User: The target is a PemK/MazF family toxin from Alicyclobacillaceae: MSLTNLIQSSMYDTREFAFGSVWTITDELVGIPDADRDGSRVIHPIRVVLVVSNNQTNADPLTPIISIAPLSHRVGCIAYGDVPLSPDRDGVRTKSIVRTRLIQPALKADLLKHVATISEDACEEVLLMIEEFFGLELPEE
The starting minibinder is: SEEIERRADAAIDILESSPERVRAEAEGLAAFLARYFSDNGVKESDYQPFLDTLLNPNASDREIERARDNLLDWVEFVAETQ

Structure prediction before any mutation:
Amino acid sequence: MSLTNLIQSSMYDTREFAFGSVWTITDELVGIPDADRDGSRVIHPIRVVLVVSNNQTNADPLTPIISIAPLSHRVGCIAYGDVPLSPDRDGVRTKSIVRTRLIQPALKADLLKHVATISEDACEEVLLMIEEFFGLELPEE
Amino acid sequence: SEEIERRADAAIDILESSPERVRAEAEGLAAFLARYFSDNGVKESDYQPFLDTLLNPNASDREIERARDNLLDWVEFVAETQ
């Protein structure tokens, strides 16, 4: 699919890709480098991902690309930067973690089904971890 | 049906608990999940190795946790393709 076709698809997409929204995507399109490298990952038909790009980008009809972070059910093995989500607070079906260290590009057109929108508290935790990861946090105060 | 979804929610609760509880409930989990996945188009080769791990008395806690994580991925697949 050419870039022109991707932009046209994005221009006609009426869905809202909000920061903090959880979506399904074909699992094969998601990179999980550590699990992929050591062979511990089983590819499933879908994976849930969190939209982590800003809402100006998400809403821009001329921009077909957003940023996502994958979710994982490995809640007993939380690494630094992972943000826990809960069904009651965040609307996910199962306890999950957001792998903020695995932020990566995705096409708006490749997002399949909106599953949930996480809480404001979880959004703040995600933003904090992303800002820290990119060195944007300034602890002067 | 509502009964099947209630049993799926109960299975999720057990899978999300400690490896000790997962082991204790493994036979009931395996029986229900095998039926649940099969009825929803998941191939036996895709889910059964993880169920076998739960049923293996020699599986380590890490092996149990890895198996349950994969089984939860399959539960999520079934739930989101309904």
Where do they meet?

Reply: Binder helices 1 and 4 provide most contacts. They meet target strand residues including Thr24, Ile46, Val48, Lys113 and Val115, and loops carrying His44, Pro45, His73, Arg74 and Arg93 to Lys95. Every structure and binding effect here is computed, not measured.

User: Binder Phe77, in helix 4, rests on target Pro45 and Ile46. How does Phe77Tyr fare against the starting design, our baseline?

Reply: About equally, by prediction, so the baseline stays. Tyrosine keeps both contacts, suggesting that the ring matters and the hydroxyl adds little.

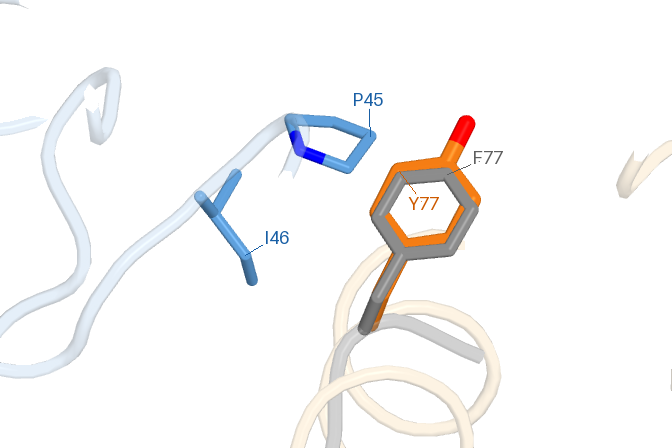
Phe77Tyr beside target Pro45 and Ile46, with the old side chain gray, the new orange and target residues blue. Throughout, dashed lines are the polar contacts of just the one model drawn; only those that persist from model to model count as bonds in the text.

User: In helix 1, Ala8 grazes target Arg93, while Glu16 touches target Thr94 and Lys95, hydrogen-bonding to the latter's backbone. Does Ala8Leu+Glu16Asp gain or lose affinity?

Reply: It likely loses affinity. No reliable pose emerges, and neither mutation can be singled out.

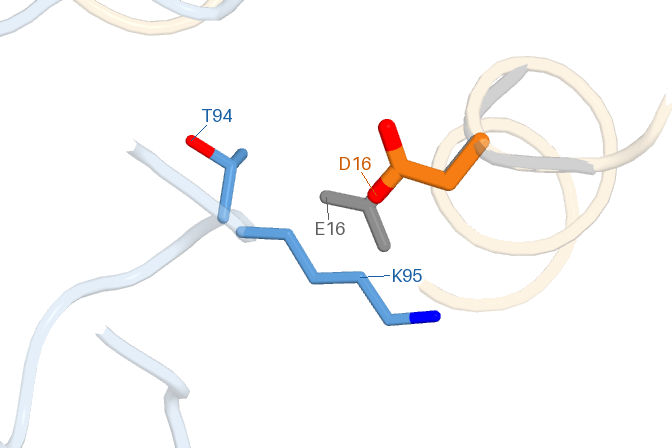
Glu16Asp, laid onto the earlier design's pose, with target Thr94 and Lys95.

User: Give me a call on Ala8Phe, at that same alanine: keep, cut or indifferent?

Reply: Cut; predicted binding worsens. The pose is uncertain, though bulk here may crowd target Arg93.

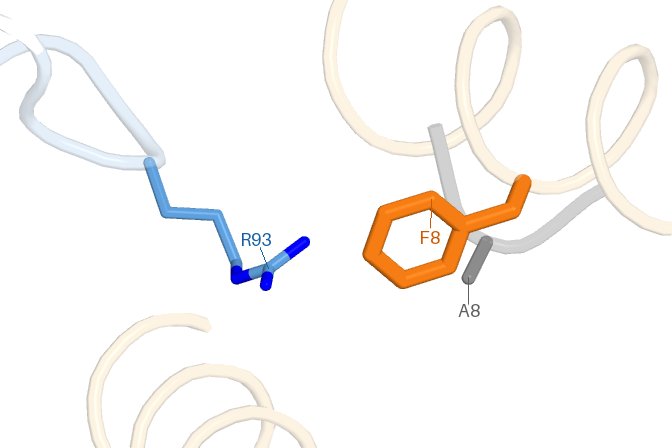
Ala8Phe with target Arg93.

User: How does Glu16Tyr fare, replacing the glutamate bonded to target Lys95?

Reply: Worse, by prediction, with no dependable pose. A rigid ring may be unable to reproduce that backbone hydrogen bond.

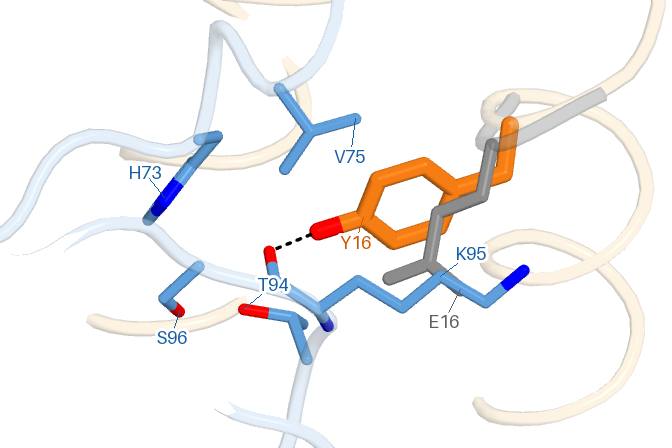
Glu16Tyr with target Thr94 and Lys95.

User: Glu80, in helix 4, touches target Thr24, Ile46 and Val115 and forms a salt bridge with Lys113. Assess Glu80Arg.

Reply: It likely loses affinity. Its placement is uncertain, but a positive charge near target Lys113 and Arg93 is plausibly repelled.

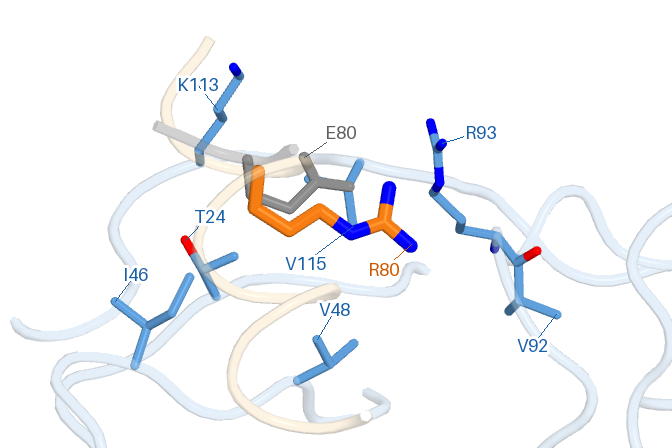
Glu80Arg with target Thr24, Arg93, Lys113 and Val115.

User: Arg68, also in helix 4, just brushes target Gly76. Keep or cut Arg68Met?

Reply: Cut; modelled binding worsens and no convincing pose appears. So slight a contact doesn't explain this.

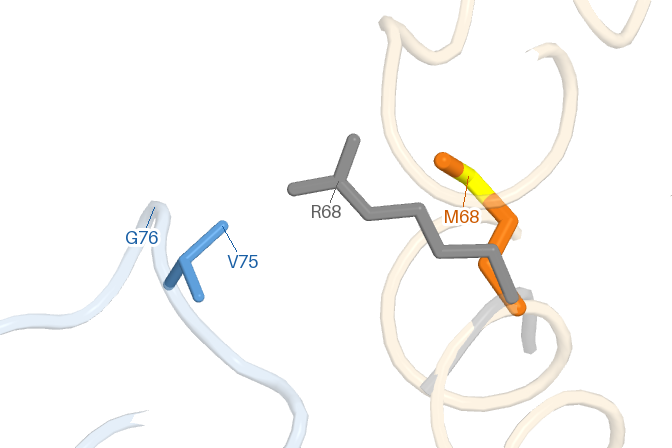
Arg68Met with target Val75 and Gly76.

User: Ile12, in helix 1, lies against target Arg93 and Thr94. How does Ile12Asn compare?

Reply: It is predicted to fare worse. The pose is unresolved; polar asparagine probably substitutes poorly for hydrophobic packing.

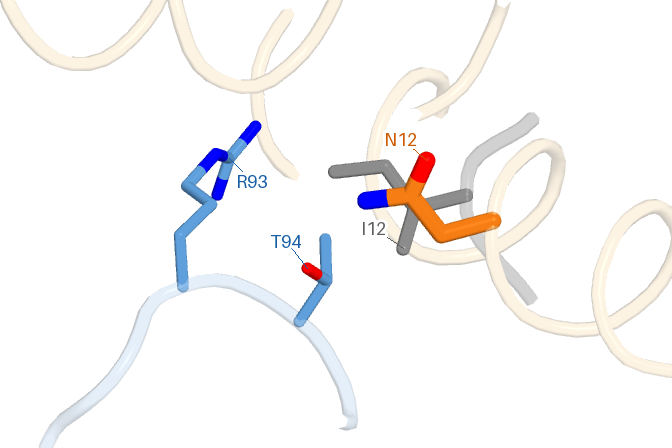
Ile12Asn with target Arg93 and Thr94.

User: Glu16 meets target Thr94 and Lys95, and Asn70 in helix 4 touches target Val42 and has a backbone hydrogen bond with His44. Assess Glu16Gln+Asn70Asp.

Reply: It likely gains affinity and becomes the baseline. Gln16 keeps the bond to target Lys95's backbone, while Asp70 touches target Val42 and both packs against and hydrogen-bonds to His44. Binder Asp69 also pairs with target Arg74. Added acidity on helix 4 may suit this basic surface, but the mutations' contributions can't be separated.

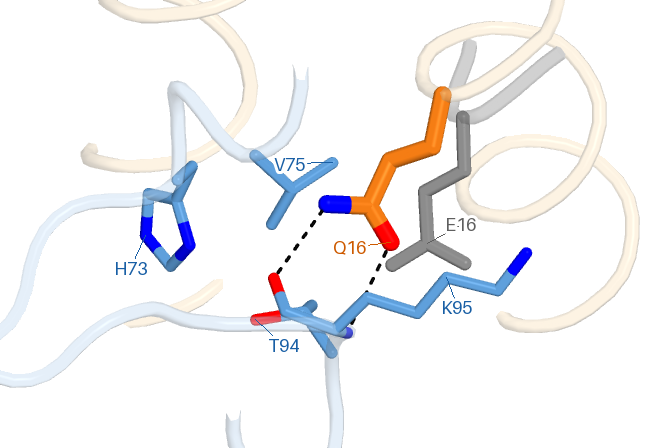
Glu16Gln with target His73, Thr94 and Lys95.

User: In this baseline, Glu76 of helix 4 leans on target Val48. Your call on Glu76Asp?

Reply: Keep; predicted binding improves greatly, making this the baseline. Asp76 retains target Val48 and hydrogen-bonds to His73, as glutamate does in the starting design. The shorter side chain probably positions the carboxylate better.

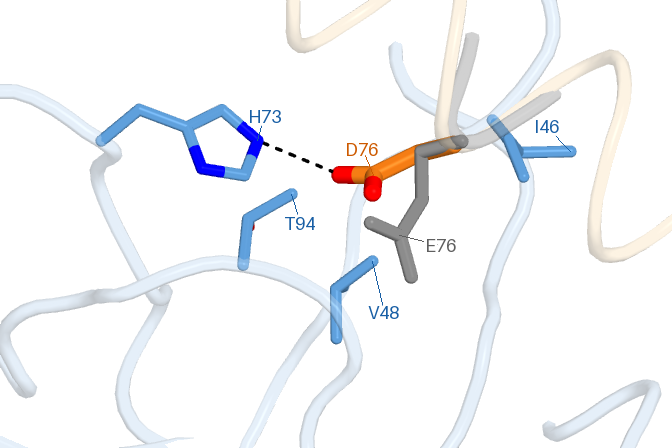
Glu76Asp with target Val48, His73 and Thr94.

User: Tyr36, in helix 2, skims target Arg93, and Asp76 holds target Val48 and His73. How does Tyr36Leu+Asp76Gln fare?

Reply: Far worse, by prediction. Leu36 makes no stable contact, and Gln76 keeps target Val48 but loses the His73 bond. That fits a need for a short acid at 76, though Leu36 may share the blame.

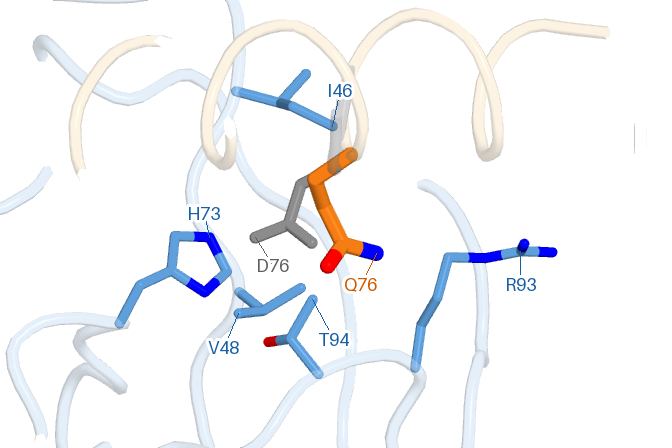
Asp76Gln with target Val48 and His73.

User: Asp9, in helix 1, forms a salt bridge with target Arg93, and Phe77 sits on target Pro45. Does Asp9Glu+Phe77Gln gain or lose?

Reply: It likely loses much affinity. Glu9 has no lasting contact, although Gln77 touches target Pro45 and Ile46 and bonds to Ile46's backbone. Losing the salt bridge, the aromatic ring or both could be responsible.

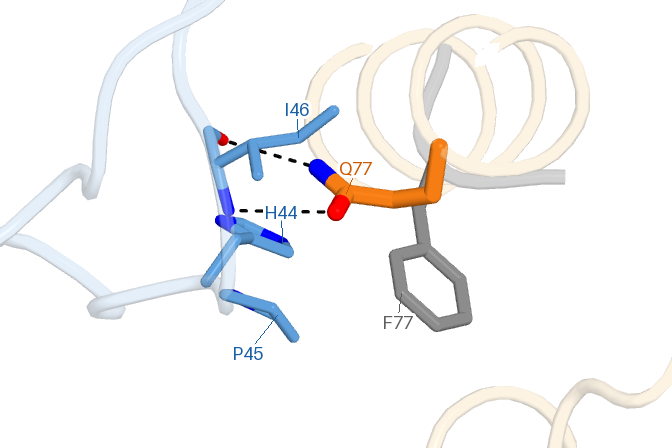
Phe77Gln with target His44, Pro45 and Ile46.

User: Glu80 now touches target Thr24 and Val115 and pairs with Lys113. Keep or cut Glu80Tyr?

Reply: Keep; computed binding improves, and this becomes the baseline. Tyr80 spans target Thr24, Val48, Arg93 and Val115, bonds to Arg93's backbone, and has a backbone hydrogen bond with Lys113. Binder Asp76 also gains a bond to target Thr94. Broader packing apparently outweighs the lost salt bridge.

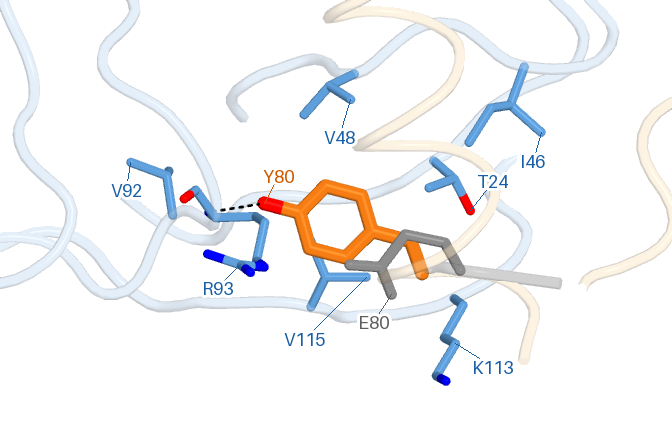
Glu80Tyr with target Thr24, Val48, Arg93, Lys113 and Val115.

User: Glu5, in helix 1, makes a salt bridge with target Arg93. How does Glu5Tyr fare?

Reply: About equally, by prediction, so Glu5 stays. Tyrosine lies against target Arg93, perhaps compensating for the lost charge pairing.

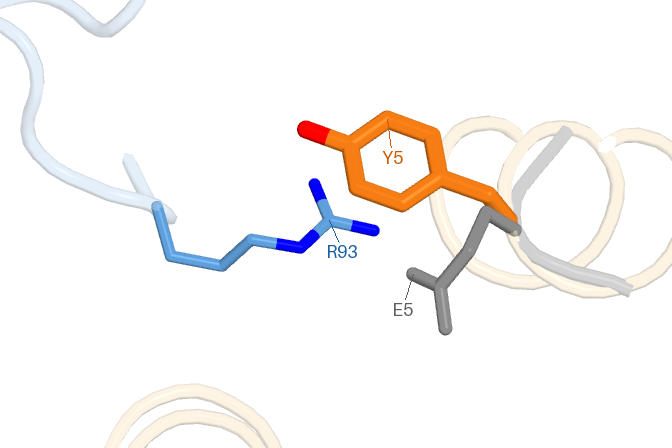
Glu5Tyr with target Arg93.

User: Assess Tyr80Val, replacing the ring that spans target Thr24, Val48, Arg93 and Val115.

Reply: It likely loses affinity. Valine touches only target Thr24 and Lys113, and binder Asp76 loses its bond to target Thr94. Hydrophobicity without reach seems insufficient.

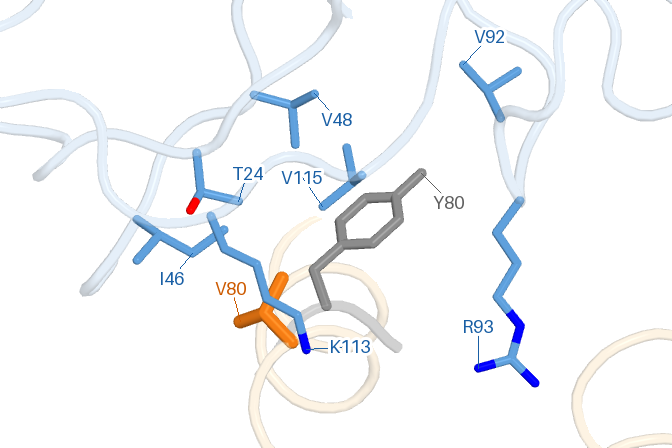
Tyr80Val with target Thr24, Val48, Arg93, Lys113 and Val115.

User: Arg66, in helix 4, sits near the similarly charged target Arg74. Your call on Arg66Tyr?

Reply: Indifferent; predicted binding is flat, so Arg66 stays. Tyrosine settles against target Arg74 without benefit, suggesting the repulsion costs little.

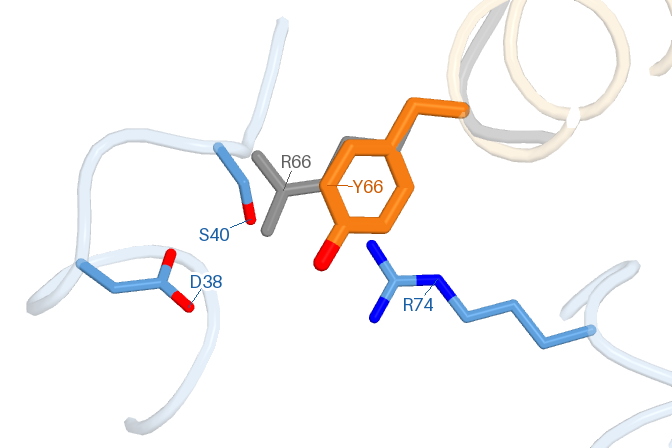
Arg66Tyr with target Asp38, Ser40 and Arg74.

User: Ile12 touches target Thr94, and Phe77 covers target Pro45 and Ile46. How does Ile12Val+Phe77Tyr compare?

Reply: It is predicted to fare about equally, leaving the baseline unchanged. Both replacements keep those contacts, probably because each preserves the original's chemical character.

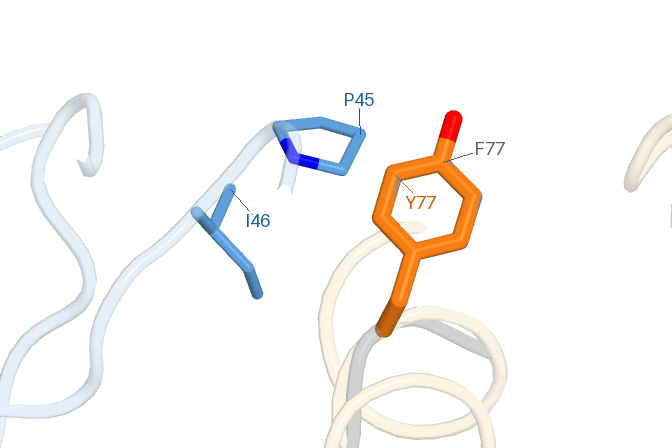
Phe77Tyr with target Pro45 and Ile46.

User: With Ile12 on target Thr94 and Arg66 near target Arg74, does Ile12Asn+Arg66Tyr gain or lose?

Reply: It likely loses affinity. Asn12 still touches target Thr94 and Tyr66 meets target Ser40 and Arg74, but binder Asp76 loses its bond to target Thr94. Since Arg66Tyr alone is neutral and Ile12Asn alone is unfavorable, asparagine is the probable cause.

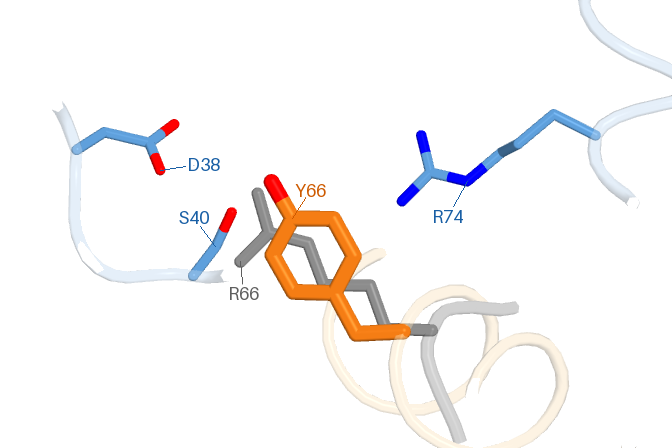
Arg66Tyr with target Asp38, Ser40 and Arg74.

User: Leu72, in helix 4, nestles against target His73 and Thr94. Keep or cut Leu72His?

Reply: Cut; predicted binding worsens sharply. Histidine keeps both contacts and hydrogen-bonds to target Thr94, but binder Asp76 loses its own bond there, and Gln16 stops packing on target Lys95. A polar ring may disrupt an arrangement that leucine supports.

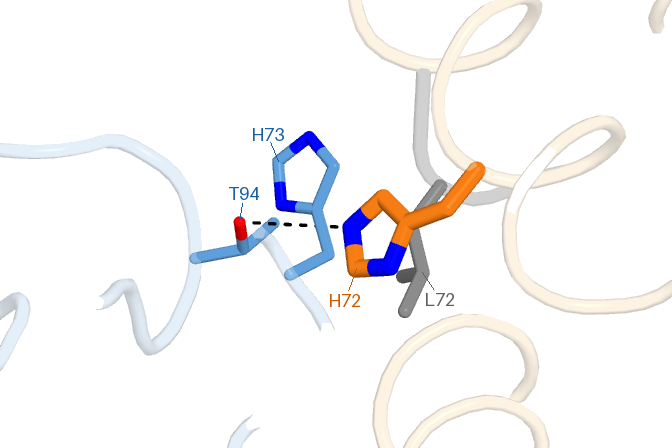
Leu72His with target His73 and Thr94.

User: Phe50, in helix 3, touches target Val42, and Asp69, in helix 4, meets target His73 and Arg74. How does Phe50Asp+Asp69Ser fare?

Reply: About equally, by prediction, so neither is adopted. Asp50 has no persistent contact, and Ser69 keeps only target His73. The lost contacts seem dispensable, although opposing effects could cancel.

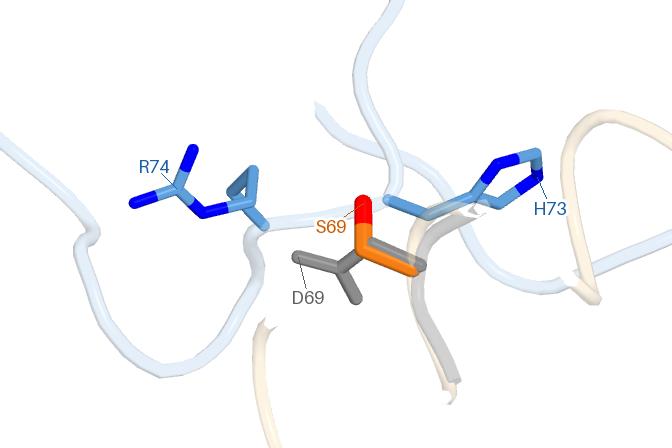
Asp69Ser with target His73 and Arg74.

User: Which design is best overall?

Reply: The one carrying Glu16Gln+Asn70Asp+Glu76Asp+Glu80Tyr, predicted to bind far better than the start, with a confidently modelled interface: SEEIERRADAAIDILQSSPERVRAEAEGLAAFLARYFSDNGVKESDYQPFLDTLLNPNASDREIERARDDLLDWVDFVAYTQ

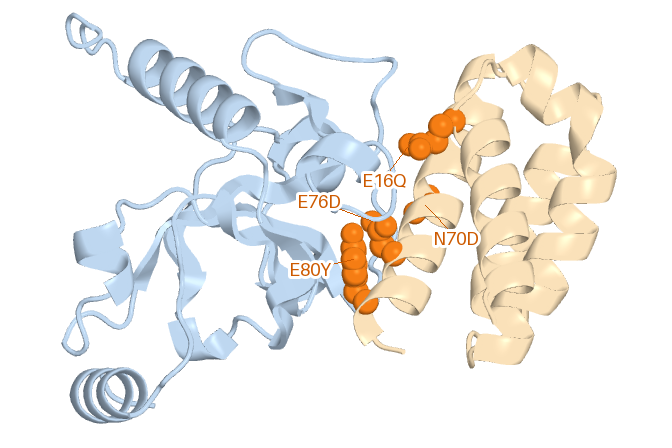
The final complex, with the target pale blue, the binder pale orange and side chains that differ from the start as orange spheres.

User: What does this target want from a binder?

Reply: The predictions favor an interface carried by helix 4: a short acid at 76 bonding to target His73 and Thr94, a tyrosine at 80 reaching from target Thr24 to Arg93, and leucine at 72. They also support an aromatic at 77 over target Pro45 and Ile46, and a branched hydrophobic residue at 12 against target Thr94. Gln16 and Asp70 are favored as a pair. Binder Asp9, Asp73 and Trp74 contact target Arg93, Arg47 and His44 respectively, though their individual worth is untested.

Positions 5 and 66 appear tolerant. The predictions disfavor bulk at 8, tyrosine at 16, methionine at 68, arginine or valine at 80, and polar replacements at 12 or 72, even one that adds a hydrogen bond.